The target is a DUF1797 family protein from Streptococcaceae.

Target sequence: MKSHLLAIMNRLNRLVEGGDPKETYNFEREGEVMLTVSYSPEDEAFALRYPKQKDASLFDDIDLVAIEIYDMIY

Starting binder sequence: SRSLREQIEEFLRLLFRVIIRELESEGEVFRVNEEEVEEGENILHRISRHISEEEERIIRSLFEQFFSAMRSGDIDLAPEIFRELIRELKRLL

Backbone model:
């Protein structure tokens, strides 16, 4: 794959298009899950769950979500 | 007016979309949209009013390198510069 950014964006788009809030993607660094992402069609927002946080954080900007994932993983 | 954090987010979103558009071109010659360069310069100008001269020089240098890489079609270098921009801009917060 030529770019990690495009891979991240493709995964986020699939979550939005799928419309299933139970569907998640794990993003890992060095074999450890650093972030779990799902999409809530009801909230029109991504839910980001960090390992140290009990509750998910909601973000509605796909570009900023992708940037955060990129920064965290790579 | 908008906070520094919001302006940094606006800046990073702009550059991110330039990268994504180039990647989605599917091998066609990428052409830098000069309106996007101008928009980036305007955002950087607003950010510069809130940071030191040294910090501005670092960010401006990376901004110029980013678009130089984009104009040359260097699909490996531009994302690396973007990652460095993320790190440097987050240090301002």
């Amino acid at each position: 794959m030529k770019s990690h950014l495009l891979a991240i964006m493709n995964r986020l788009n699939r979550l939005v298009e799928g419309g299933d809030p139970k569907e998640t993607y794990n993003f890992e660094r060095e074999g450890e899950v650093m972030l779990t992402v799902s999409y809530s069609p009801e909230d029109e927002a991504f839910a980001l769950r960090y390992p140290k946080q009990k509750d998910a954080s909601l973000f509605d900007d796909i570009d900023l979500v992708a940037i955060e994932i990129y920064d965290m993983i790579y | 007016s908008r906070s520094l954090r919001e302006q940094i987010e606006e800046f990073l979103r702009l550059l991110f979309r330039v990268i994504i558009r180039e990647l989605e071109s599917e091998g066609e010659v990428f052409r830098v949209n000069e309106e996007e360069v101008e928009e980036g310069e305007n955002i950087l100008h607003r950010i510069s009013r809130h940071i030191s001269e040294e910090e501005e020089r670092i960010i401006r240098s990376l901004f110029e390198q980013f678009f130089s890489a984009m104009r040359s079609g260097d699909i490996d270098l531009a994302p690396e510069i973007f990652r460095e921009l993320i790190r440097e801009l987050k240090r301002l917060l």

All structures and outcomes here are computed predictions of the binding interface, not measurements.

## R17→Q

Binder R17, in helix 1, packs against target D63 and forms a salt bridge with it. Against the target, the R17→Q variant is predicted to perform worse than the starting design, which remains the incumbent. Glutamine hydrogen-bonds to D63, but a neutral amide probably cannot replace the charge pairing.

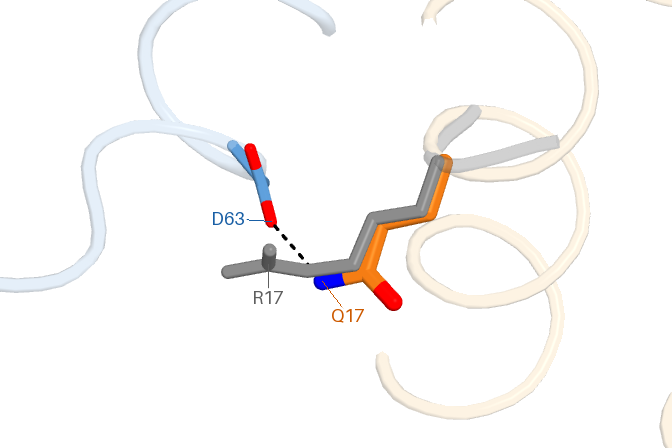
R17→Q beside target D63, with the old side chain gray, the new one orange and target residues blue. Dashes in these pictures mark polar contacts in a single prediction; a bond that most other predictions lack is treated as absent in the text.

## R13→K

One turn earlier, binder R13 forms a salt bridge with target D61 and touches target D63. With R13→K, the binder may well bind more avidly, as modelled, and this variant becomes the incumbent. Lysine keeps the bridge and packs against target D61, D63 and L64, suggesting that its slimmer chain fits better.

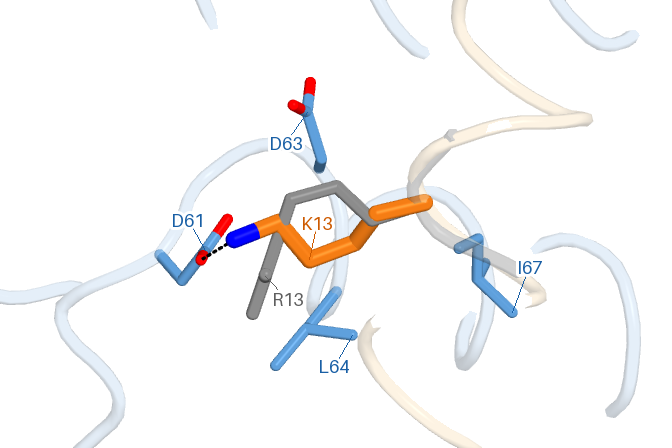
R13→K with target D61, D63, L64 and I67.

## R87→K

In helix 4, binder R87 hydrogen-bonds to the backbone of target Y74. Introducing R87→K gives a predicted affinity that is conserved, and the incumbent stays. Lysine only grazes target D71 and Y74, so the hydrogen bond seems to contribute little.

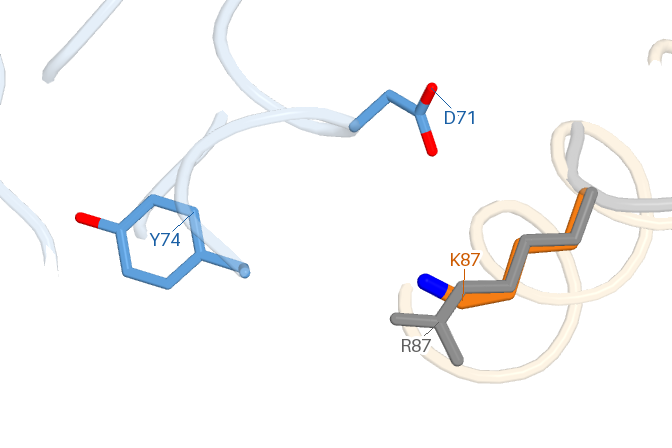
R87→K with target D71 and Y74.

## S3→T

Binder S3 lies in a loop, without lasting target contact. There is reason to expect that S3→T makes binding neither stronger nor weaker, and it is not kept. Threonine also stays clear of the target. Elsewhere, binder R83 loses a hydrogen bond to the backbone of target Y74, at no apparent cost.

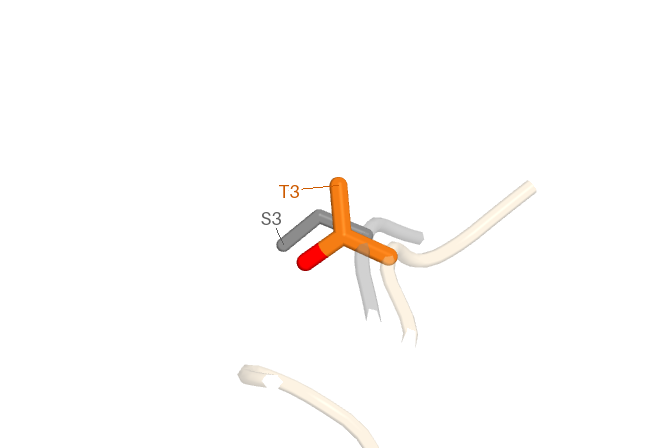
S3→T, with no target residue near enough to draw.

## I20→F

Binder I20, in helix 1, rests against target L5. The I20→F variant is predicted to perform far worse than the incumbent. The ring lies against target L6 and M9 instead. Binder I75 gains contact with target M1, but binder I19 loses target L5 and binder K13 loses its packing on target D63. The added bulk probably shifts the helix out of its fit.

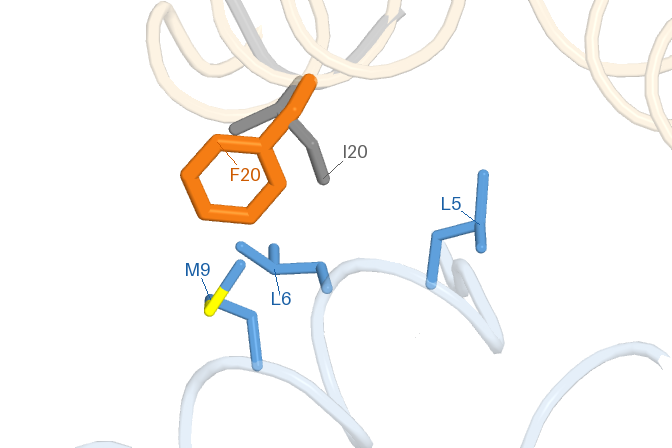
I20→F with target L5, L6 and M9.

## E80→F

Binder E80, in helix 4, has no persistent contact with the target. With E80→F, the binder is expected to bind just as before, so the incumbent stands. Phenylalanine finds no partner either, and a hydrophobic group presumably adds little without a surface to cover.

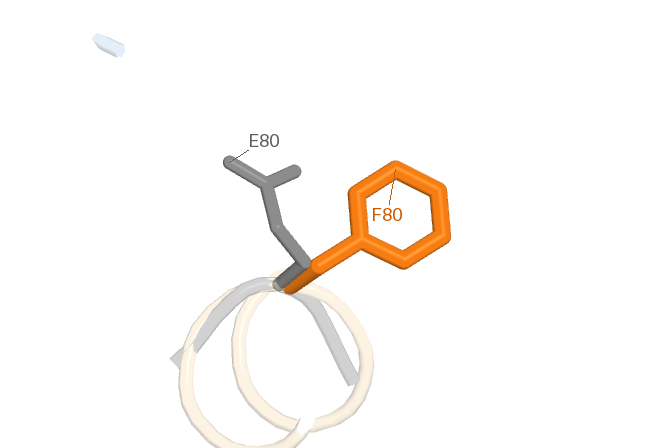
E80→F, with no target residue within drawing range.

## R17→K

This mutation puts a different positive side chain where binder R17 pairs with target D63. R17→K gives a predicted affinity that is compromised, and arginine stays. Lysine does not hold contact with the target, perhaps because it lacks arginine's reach and broad charged tip.

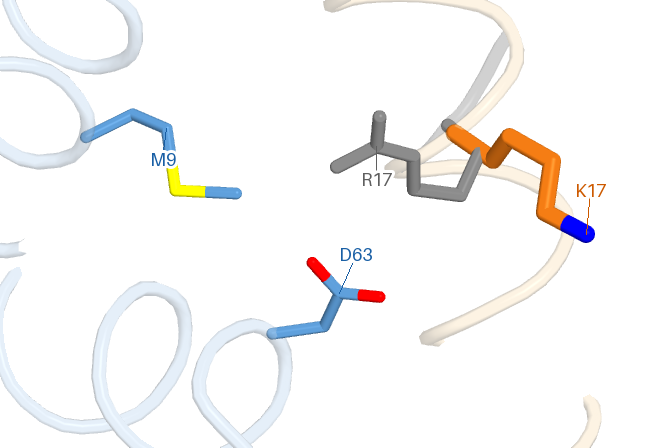
R17→K with target M9 and D63.

## R87→W

Here a large aromatic replaces binder R87, the hydrogen-bond donor to the backbone of target Y74. There is reason to expect that R87→W leaves binding about the same, and it is not adopted. Tryptophan settles on no target residue, again suggesting that the hydrogen bond is dispensable.

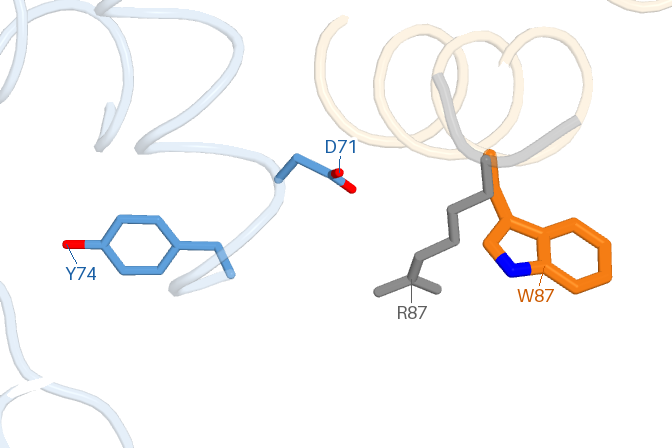
R87→W with target D71 and Y74.

## F16→L

Binder F16, in helix 1, sits among target L5, M9, D63, A66 and I67. The F16→L variant is predicted to outperform the incumbent and replaces it, carrying K13 along. Leucine keeps all these contacts except A66. New ones appear nearby: binder L12 with target I67, binder I20 with target L6, and binder F82 with target L5. The smaller hydrophobic side chain probably lets both helices settle closer.

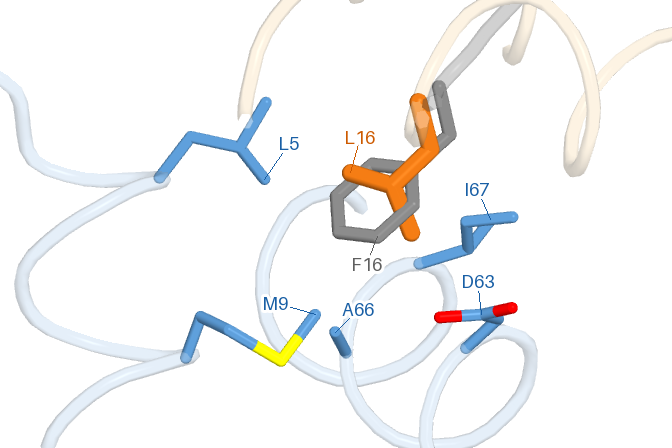
F16→L with target L5, M9, D63, A66 and I67.

## R83→I

In the incumbent, binder R83 in helix 4 lies against target Y70 and Y74 and hydrogen-bonds to the latter's backbone. With R83→I, the binder is expected to bind more avidly, and the mutation joins K13 and L16 in the new incumbent.

Isoleucine packs on target Y70, D71 and Y74. Binder R87 now forms a salt bridge with target D71 and a hydrogen bond to its backbone, while binder K90 loses its packing there but keeps its salt bridges. A compact hydrophobic group likely suits the tyrosines, and R87's new pairing may also help.

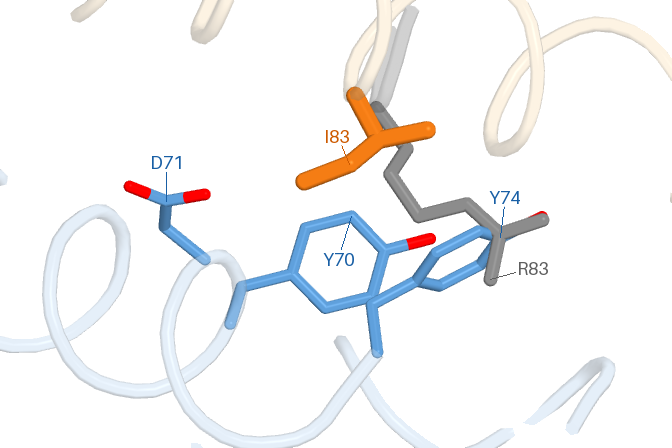
R83→I with target Y70, D71 and Y74.

## K90→L

Binder K90, late in helix 4, forms salt bridges with target E68 and D71. Introducing K90→L severely compromises predicted affinity, so lysine stays. The model cannot place this binder reliably, leaving its contacts unknown. Leucine has no charge to offer the two acids, which is the likely cause.

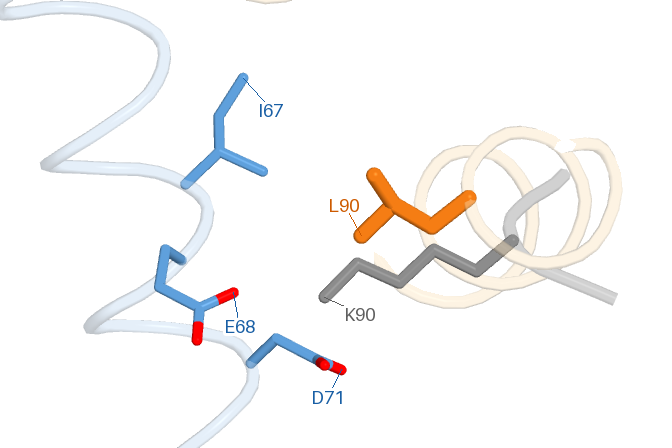
K90→L with target I67, E68 and D71.

## L16→N

Binder L16 nestles against target L5, M9, D63 and I67. There is reason to expect that L16→N makes binding much weaker, and it is dropped. No dependable binding arrangement emerges. Asparagine is near leucine in size, but burying its polar amide in this mostly hydrophobic patch is probably costly.

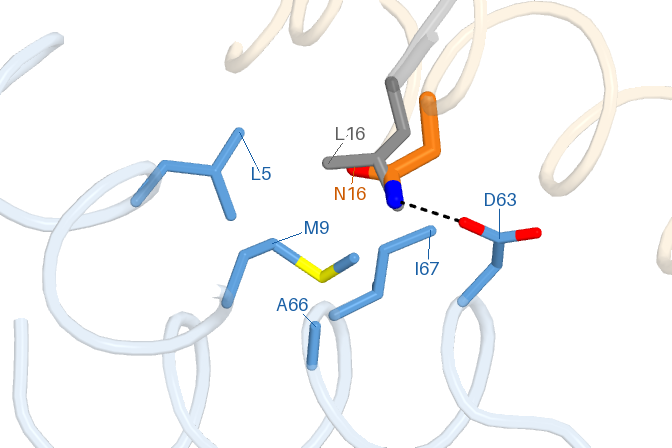
L16→N with target L5, M9, D63, A66 and I67.

## F82→I

From helix 4, binder F82 contacts target L5, I67 and Y70. The F82→I variant is predicted to perform far worse than the incumbent, and its position on the target is uncertain. Hydrophobicity alone seems insufficient: the shorter, branched isoleucine may fail to span the three residues as the ring does.

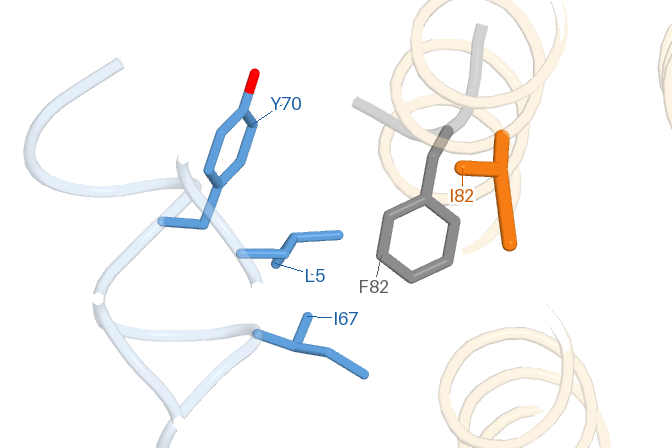
F82→I with target L5, I67 and Y70.

## K90→H

Histidine now replaces binder K90, the partner of target E68 and D71. With K90→H, the binder is expected to bind far less avidly, and lysine is retained. The modelled complex is too uncertain to read contacts from. Histidine is shorter and mostly uncharged at neutral pH, so, like leucine, it probably cannot sustain the salt bridges.

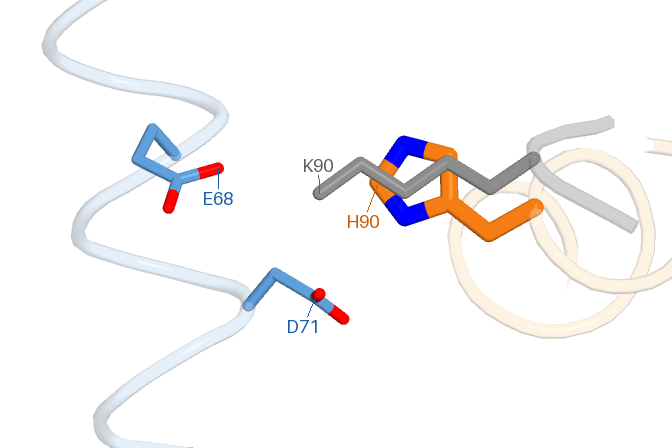
K90→H with target E68 and D71.

## L16→G

This mutation removes the side chain with which binder L16 touches target L5, M9, D63 and I67. L16→G gives a predicted affinity that is badly compromised, and leucine stays. No trustworthy placement is found. Glycine probably leaves a cavity and destabilizes the helix, so leucine's advantage over phenylalanine does not mean that smaller is always better.

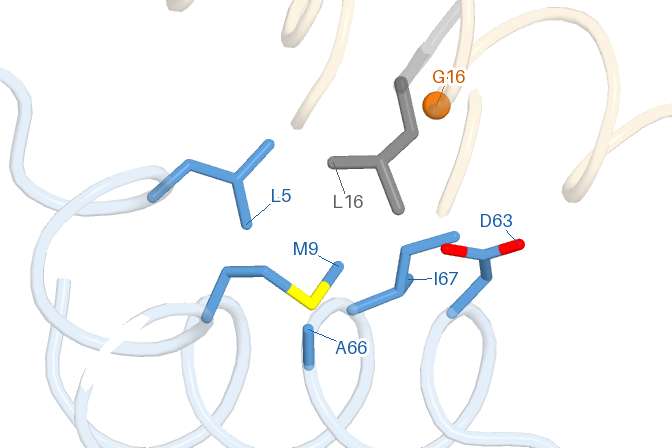
L16→G with target L5, M9, D63, A66 and I67.

## R17→K with L16 and I83

Binder R17 still forms a salt bridge with target D63 in an incumbent that now carries L16 and I83. There is reason to expect that R17→K makes binding neither stronger nor weaker here, and arginine is kept. Lysine again loses touch with the target. The contacts do not explain why this mattered earlier but not now; the improved packing may make the bridge less necessary.

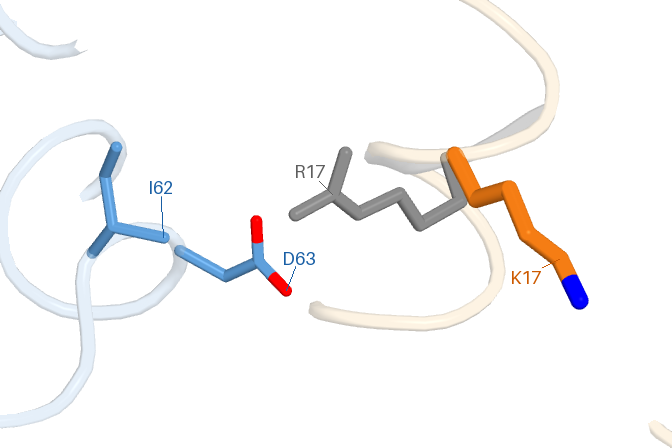
R17→K with target I62 and D63.

## R87→E

Binder R87 now engages target D71 through a salt bridge and a hydrogen bond to its backbone. The R87→E variant is predicted to perform far worse than the incumbent and is discarded. Glutamate puts a negative charge close to D71, likely turning attraction into repulsion. Lysine and tryptophan were tolerated, but neither is acidic, and both were tried before the bridge formed.

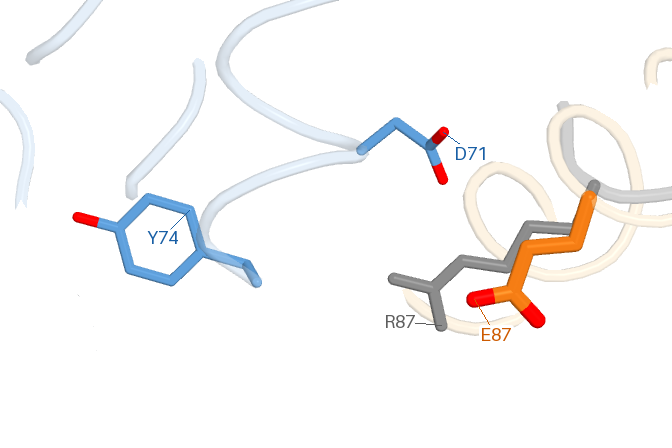
R87→E with target D71 and Y74.

## The resulting design

The best design combines R13→K, F16→L and R83→I. It is predicted to bind far better than the starting design, with a confidently modelled interface.

Final binder sequence: SRSLREQIEEFLKLLLRVIIRELESEGEVFRVNEEEVEEGENILHRISRHISEEEERIIRSLFEQFFSAMRSGDIDLAPEIFIELIRELKRLL

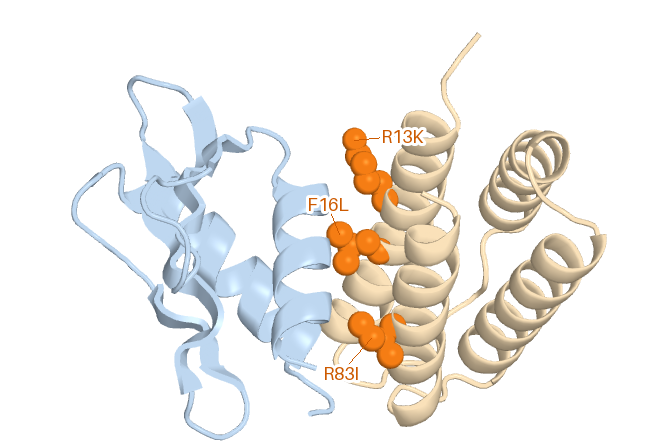
The whole final complex, with the target pale blue, the binder pale orange and side chains that differ from the start as orange spheres.

The predictions favor a closely fitted hydrophobic center, built from binder helices 1 and 4, over target L5, L6, M9, I67 and Y70. On the binder, that means leucine at 16, isoleucine rather than a bulky ring at 20, phenylalanine at 82, and isoleucine at 83 against the target's tyrosines. Binder L12, I19, L23 and I86 add packing, though none was varied.

Around this center, they favor positive binder residues facing the target's acids: K13 for D61, R17 for D63, R87 for D71, and K90 for both E68 and D71. K90 appears essential, whereas the value of R17 depends on the rest of the design. The changes to avoid are asparagine or glycine at 16, extra bulk at 20, a smaller side chain at 82, an acid at 87 and loss of charge at 90. The mutations tried away from the interface, at 3 and 80, bring no predicted gain.